# Side-chain swaps in a nanobody against Deinococcus glutaredoxin 2

The target is glutaredoxin 2 from Deinococcus: MTDSAAAPLPSTPLIPVFYTRASCKLCQQAEALLRAWEVPFQRVDIAGDEDLIARYGHHVPVLTLPLPGGERTLHRGPLTRSSLPALQLRLIRLRRELSSAPRQLH

The starting nanobody, numbered sequentially along its chain, is: DVQLVESGGGLVQAGGSLRVSCAASGRTSSLRVMGWFRQAPGKEREFVAAIYWIVGAAYYADSVKGRFTISRDSAKNTVYLQMNSLKPEDTAVYYCAAIRGFRDGPISGPGNYDYWGQGTQVTVSS

Predicted structure:
């Protein structure tokens, strides 16, 4: 019996989605910090998308990770220099969990 | 308000390849995940693959990993499933499915999908 339990990593590298909007100064600051610390992300402007505005409009900036169990929130709200180490540790842990997800779910 | 139409099914010999497509039409702007499920006669519908629309992150059932590739063309609102190294066990009706908005459950769960196509038959002969 094959003992595969978890979905593998995606065919493209798994990177966070960064939800933002142009009129959001905290989003601009967060984006600048992510770039300065060389944290890769896919930028998504929520303007013009009713579902994204409803879900994230009062919470931007928001970072998520699109996982098999759903899109998990990594961070929401202001991102500061002191937030970055915890964010990066969380990313490392989530990526490890995905690639080493337990084959013992049986 | 969203219609999904599969195409590209057919008969293929074991070891062969086939590509199925699913075109989405209607109110497609809120689609977040598109996926493929399959159902063989007398069996339950099973997850095959899904892709997160915005980022392109793709996930697969263990039974198809390394053989099948899901991809998307955002401009055409179309998702593809490239099926290589086909086996008789892959014979099934393949259904395209989509999630509108956000769901907090696994993308492998058929109950989380809002829209379904009519299916396309894939038959793998030995």
């Amino acid at each position: 019996m094959t003992d595969s339990a978890a979905a593998p990593l995606p065919s493209t590298p798994l990177i966070p989605v960064f939800y933002t909007r142009a009129s959001c100064k905290l989003c601009q600051q967060a984006e600048a910090l992510l770039r300065a610390w060389e944290v890769p992300f896919q930028r998504v402007d929520i303007a013009g998308d009713e579902d994204l505005i409803a879900r994230y409009g009062h919470h931007v900036p928001v970072l998520t990770l699109p996982l098999p169990g759903g899109e998990r929130t990594l961070h929401r709200g202001p991102l500061t220099r002191s937030s970055l180490p915890a964010l990066q540790l969380r990313l490392i842990r989530l990526r490890r969990e995905l690639s080493s997800a337990p084959r013992q779910l049986h | 308000d969203v219609q999904l139409v599969e195409s590209g099914g057919g008969l293929v010999q074991a070891g062969g390849s086939l590509r199925v497509s699913c075109a989405a039409s209607g109110r497609t702007s809120s689609l977040r995940v598109m996926g493929w499920f399959r159902q063989a006669p007398g069996k339950e519908r099973e997850f095959v693959a899904a892709i997160y629309w915005i980022v392109g992150a793709a996930y697969y059932a263990d039974s198809v990993k390394g053989r099948f590739t899901i991809s998307r063309d955002s401009a055409k609102n179309t998702v593809y499933l490239q099926m290589n190294s086909l086996k008789p066990e892959d014979t099934a009706v393949y259904y395209c499915a989509a999630i509108r908005g956000f769901r907090d459950g696994p993308i492998s769960g058929p109950g989380n999908y809002d829209y379904w196509g009519q299916g396309t038959q894939v038959t793998v002969s030995s």

Every structure and every change in binding described here comes from computation, not from measurement.

## Design 1: R32W

Q: What happens when R32, in the binder's CDR1, becomes tryptophan?

A: The swap is predicted to weaken binding greatly. R32 forms a salt bridge with target D49 and lies against target L52, whereas with W32 the model cannot place the binder reliably. A bulky, uncharged ring probably suits this acidic neighborhood poorly.

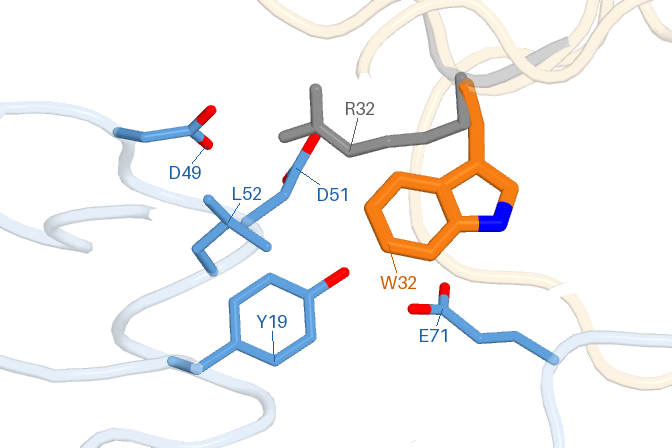
R32W, overlaid on the earlier pose, with the old side chain gray, the new one orange, and target Y19, D49, D51, L52 and E71 blue. Throughout, dashed lines are the polar contacts of just the one model drawn; the text goes by what most predictions agree on, which may be fewer bonds.

## Design 2: R32M

Q: How does flexible methionine fare at the same position?

A: R32M is also far less likely to bind, by the model, and its placement is uncertain. Methionine keeps much of arginine's reach, so losing the charged tip is a likelier common cause than bulk. R32 stays.

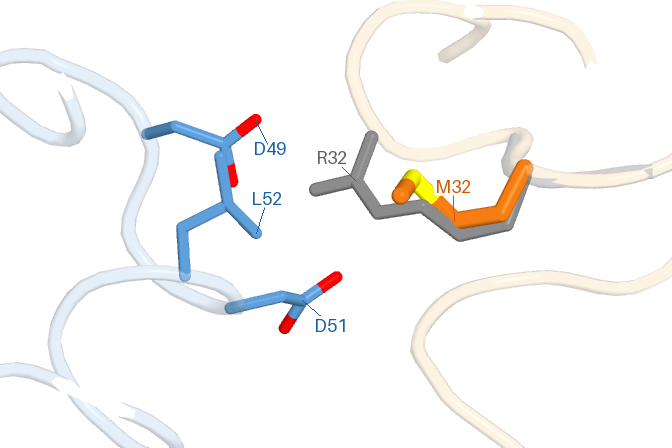
R32M, overlaid on the earlier pose, with target D49, D51 and L52.

## Design 3: Y52T

Q: What follows from Y52T in CDR2, which keeps a hydroxyl but removes the ring?

A: It is predicted to be strongly deleterious. Binder Y52 rests on target P66 and L67 and hydrogen-bonds to the L67 backbone. With T52 no dependable complex emerges, perhaps because threonine is too short for either job.

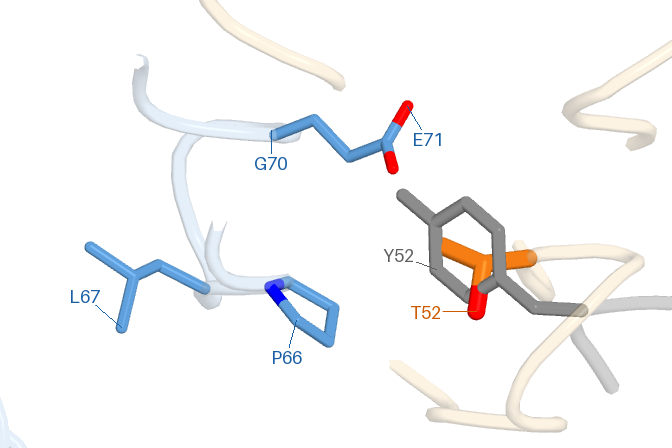
Y52T with target P66, L67, G70 and E71.

## Design 4: V55T, G105S and I107W

Q: What if V55T in CDR2 comes together with G105S and I107W in CDR3?

A: Predicted binding weakens sharply. Beforehand, binder V55 touches target V17, Q42 and P66, binder G105 grazes target G69 and G70, and binder I107 meets target P68 through packing and a backbone hydrogen bond. Afterward the binder's position is uncertain, and no single swap can be blamed. The starting nanobody remains the best design so far.

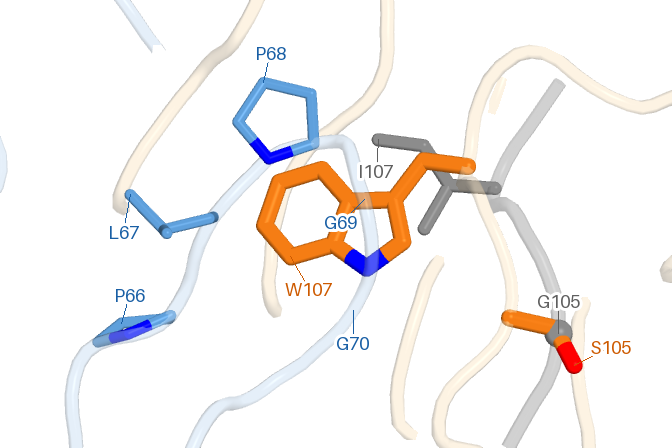
I107W and G105S with target P66 through G70.

## Design 5: S30N

Q: Does exchanging one small polar residue for another, S30N in CDR1, matter?

A: The swap is predicted to be neutral. Serine and asparagine both hydrogen-bond to target D51, which may explain the tie. Elsewhere, binder I54 gains contact with target Q42 while binder V55 loses target V17. S30 stays.

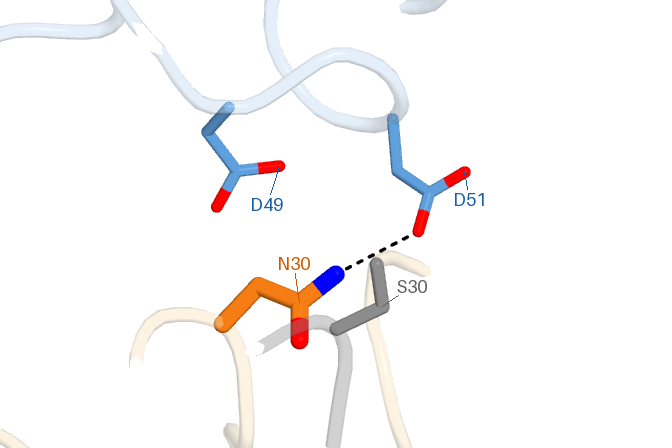
S30N with target D49 and D51.

## Design 6: F102A

Q: What does trimming F102 in CDR3 to alanine do?

A: It is predicted to strengthen binding, and becomes the best design so far. F102 lies against D51, L52, R55 and Y56 on a target helix; A102 keeps the D51 contact and adds a backbone hydrogen bond to R55.

Binder R32 trades target D49 for a salt bridge with target E71, though it nears the like-charged R55. Binder Y52 gains a hydrogen bond to the target's G70 backbone, and binder V55 leaves target V17. Removing the rigid ring may let the loops settle more favorably.

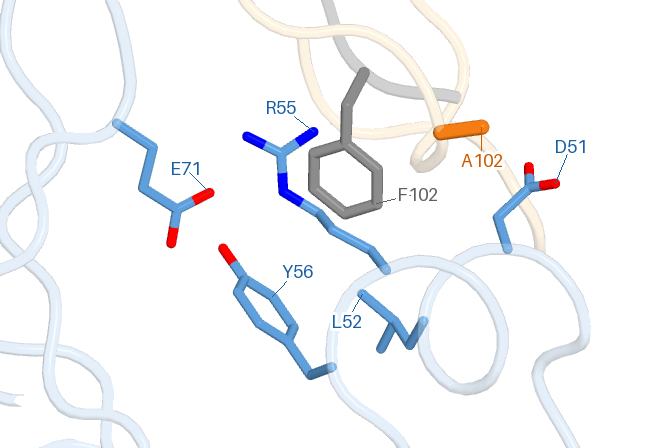
F102A with target D51, L52, R55, Y56 and E71.

## Design 7: I107V

Q: With A102 carried forward, what is the effect of shortening I107 to valine?

A: Predicted binding hardly changes. Both residues sit against target P68 and make a backbone-to-backbone hydrogen bond with it, so the extra carbon seems dispensable. New contacts from binder G101 to target R55 and binder P106 to target G69 bring no clear advantage, and I107 stays.

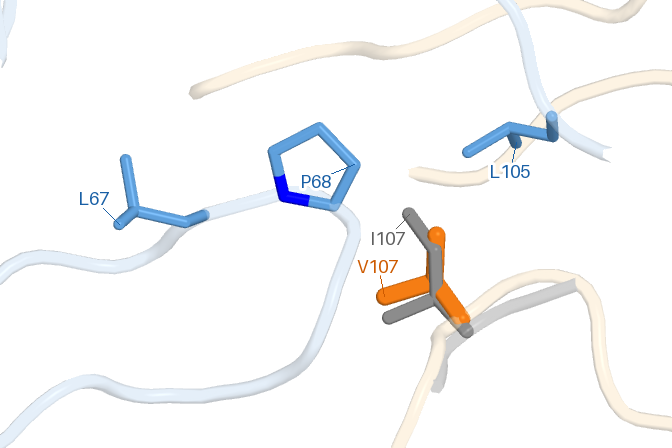
I107V, the old binder overlaid on the new pose, with target L67, P68 and L105.

## Design 8: L31N, I54T and I99R

Q: What if three hydrophobic residues turn polar: L31N in CDR1, I54T in CDR2 and I99R in CDR3?

A: The combination is predicted to be beneficial, and all three carry forward. The binder shifts, and its N31 lies against target Y19 and L52, where L31 had no stable contact. Binder I54 had rested on target Q42 and V44, which T54 only brushes. Binder R99 approaches the like-charged target R55, whereas I99 had no lasting partner.

Binder R32 moves away from target R55 and E71, while the backbones of binder S30 and G101 hydrogen-bond to target D49 and R55, respectively. The credit cannot be divided among the swaps.

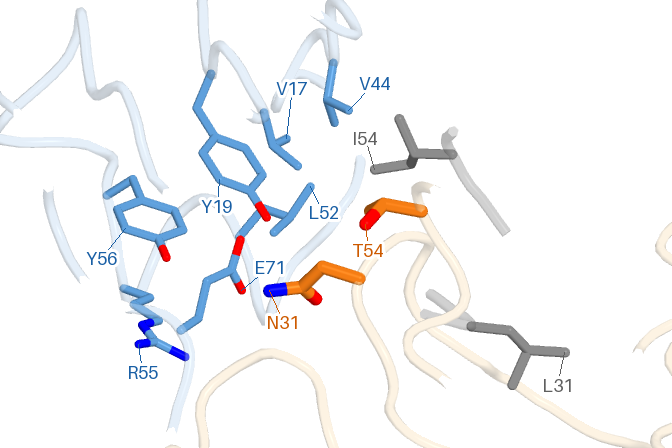
I54T and L31N with target V17, Y19, V44, L52, R55, Y56 and E71.

## Design 9: S30K

Q: In this new setting, how does lysine do at binder position 30?

A: S30K is more likely to bind, by the model, and is now the best design so far. K30 keeps serine's backbone hydrogen bond to target D49, lies along target V44 and L52, and hydrogen-bonds to the target's D45 backbone. Binder V55 also gains contact with target P66. Lysine forms no salt bridge, so its long stem and hydrogen-bonding tip are the likelier assets.

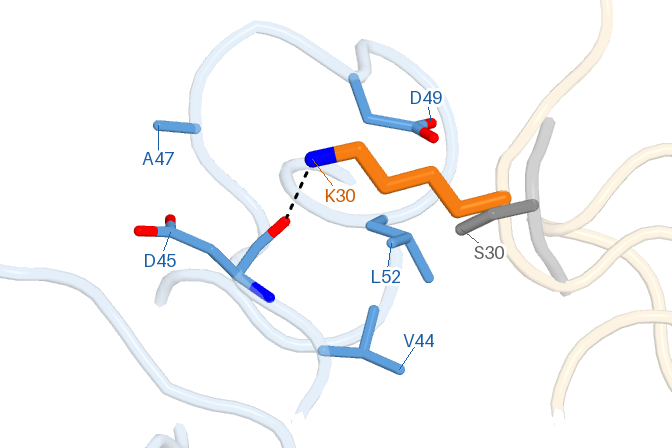
S30K with target V44, D45, A47, D49 and L52.

## Design 10: G109F

Q: What does adding a ring to CDR3 through G109F change?

A: The prediction is neutral, and G109 stays. Neither residue holds a steady contact with the target, so the ring probably has little to act on. Binder V55 loses target P66 without evident cost.

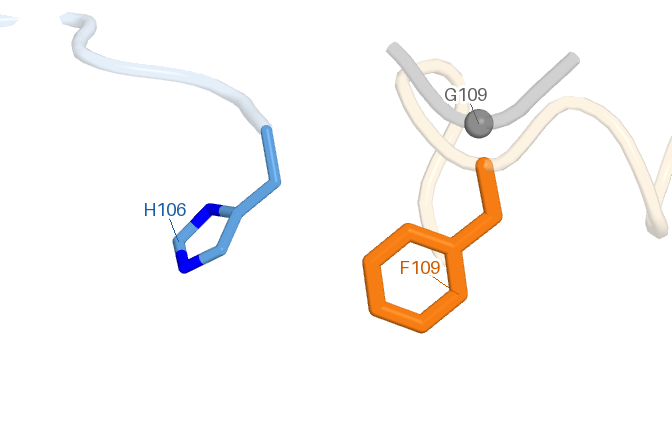
G109F with target H106.

## Design 11: R103S

Q: What about removing a CDR3 charge with R103S?

A: The design is about as likely to bind, by the model. Either residue hydrogen-bonds to target R55 through its own backbone, which presumably makes the side chain secondary. Binder Y52 gains a bond to the target's E71 backbone, and binder V55 loses target P66. R103 stays.

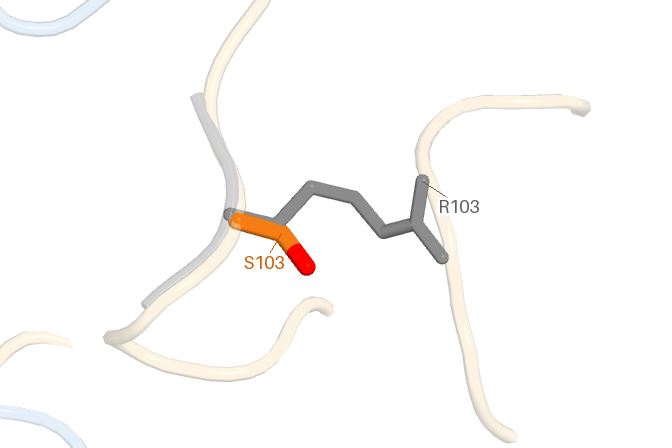
R103S, with no target residue near enough to draw.

## Design 12: A102R

Q: How does binder position 102 respond to arginine?

A: A102R is predicted to be neutral and is not kept. R102 retains alanine's contact with target D51 and adds a salt bridge to it. The cost of desolvating and ordering arginine may offset that bridge. Since a long residue is tolerated, size alone seems not to explain phenylalanine's earlier disadvantage.

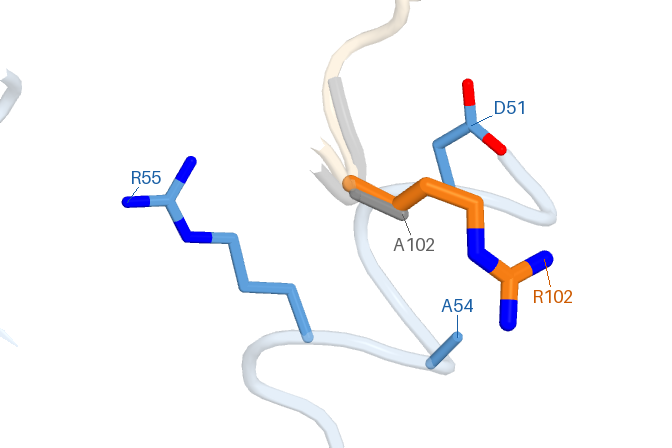
A102R with target D51, A54 and R55.

## Design 13: P106A

Q: What happens when P106A loosens the CDR3 backbone?

A: Predicted binding stays about level, and P106 remains. The proline skims target P68, G69 and G70, while alanine makes a backbone-to-backbone hydrogen bond with G69. Binder V55 also reaches target I15. Added flexibility may cancel these gains.

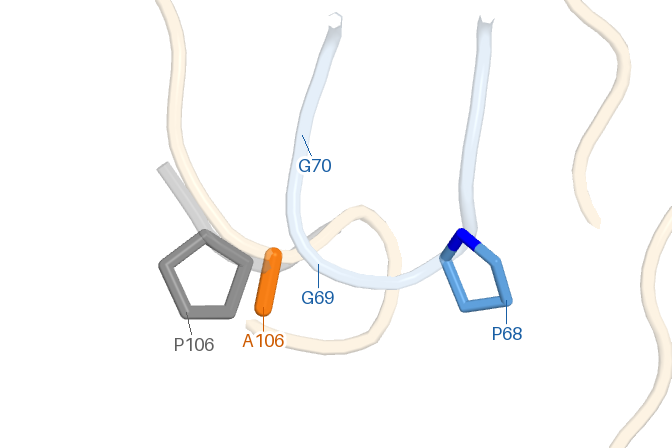
P106A with target P68, G69 and G70.

## Design 14: I107K

Q: What does a positive charge do at binder position 107?

A: I107K is predicted to weaken binding severely and is dropped. Isoleucine's packing and backbone bond with target P68 vanish, and lysine instead engages the target's terminal H106. The binder shifts, and despite some new contacts its Y59 leaves target L98, while its S29 and G101 lose contacts with target D51. Given valine's tolerance, P68 seems to favor a compact hydrophobic partner.

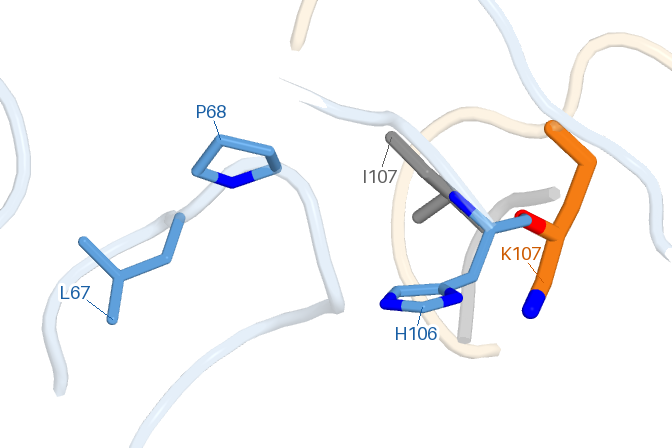
I107K with target L67, P68 and H106.

## Design 15: Y52D

Q: How does aspartate compare with tyrosine at binder position 52?

A: Y52D is far less likely to bind, by the model, so Y52 stays. Tyrosine covers target P66 and L67 and bonds to the backbones of target L67 and G70; aspartate scarcely reaches P66. The binder moves, pulling its K30 off target V44 and D45. As with threonine, the missing ring and reach are plausible causes.

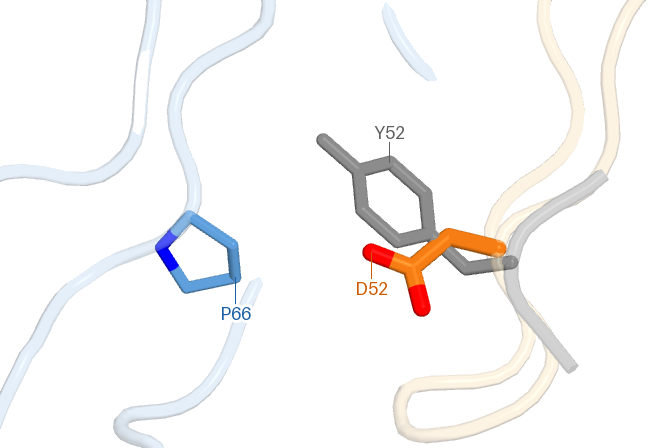
Y52D, the old binder overlaid on the new pose, with target P66.

## Design 16: N31E

Q: What results from putting glutamate in place of N31 in CDR1?

A: N31E is predicted to be highly deleterious and is not kept. N31 nestles against target Y19 and L52, but E31 finds no stable partner. In the shifted complex, binder K30 leaves target V44 and D45 and forms a salt bridge with target E50. A negative charge may be unwelcome near the target's acidic D49, E50 and D51.

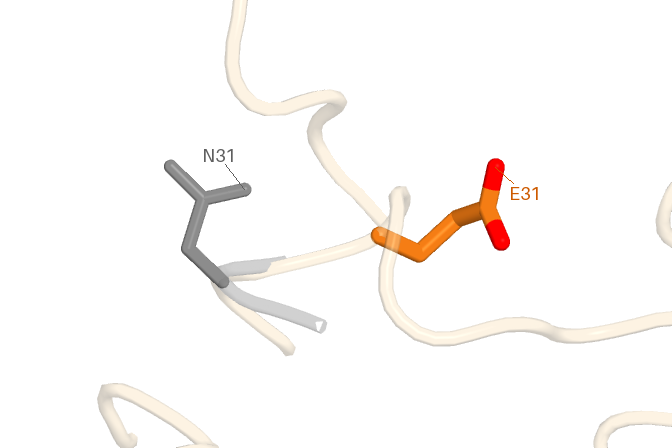
N31E, the old binder overlaid on the new pose, with no target residue near enough to draw.

## What this target wants

The best design overall is design 9, which carries S30K, L31N, I54T, I99R and F102A. It is predicted to bind far better than the start, with a confidently modelled interface.

Its sequence is: DVQLVESGGGLVQAGGSLRVSCAASGRTSKNRVMGWFRQAPGKEREFVAAIYWTVGAAYYADSVKGRFTISRDSAKNTVYLQMNSLKPEDTAVYYCAARRGARDGPISGPGNYDYWGQGTQVTVSS

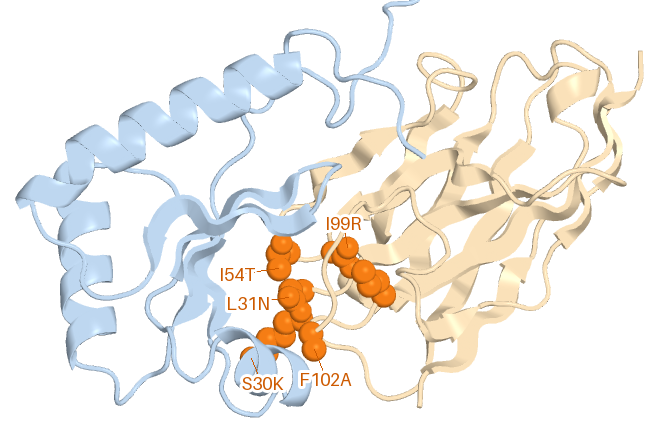
The final complex, with the target pale blue, the binder pale orange and side chains that differ from the start as orange spheres.

Along the target's P66 to P68 stretch, the predictions favor tyrosine at binder position 52 and isoleucine or valine at 107. Binder Y59 also covers this stretch, though no swap tests it. Around target Y19, V44 and L52, they favor lysine at binder position 30 and uncharged asparagine over glutamate at 31.

On the target helix, D51 forms salt bridges with binder R27 and R100, and target R55 pairs with binder D104; these too are untested. CDR3 also holds this helix through its backbone, with alanine or arginine favored over phenylalanine at binder position 102. Binder positions 103, 106 and 109 tolerate the swaps tried.

The predictions argue against short polar residues at binder position 52, lysine at 107, glutamate at 31 and, at least in the starting nanobody, hydrophobic replacements for R32. They favor keeping the contacts with both the target's helix and its P66 to P68 stretch, while an extra salt bridge or hydrogen bond alone need not improve predicted binding.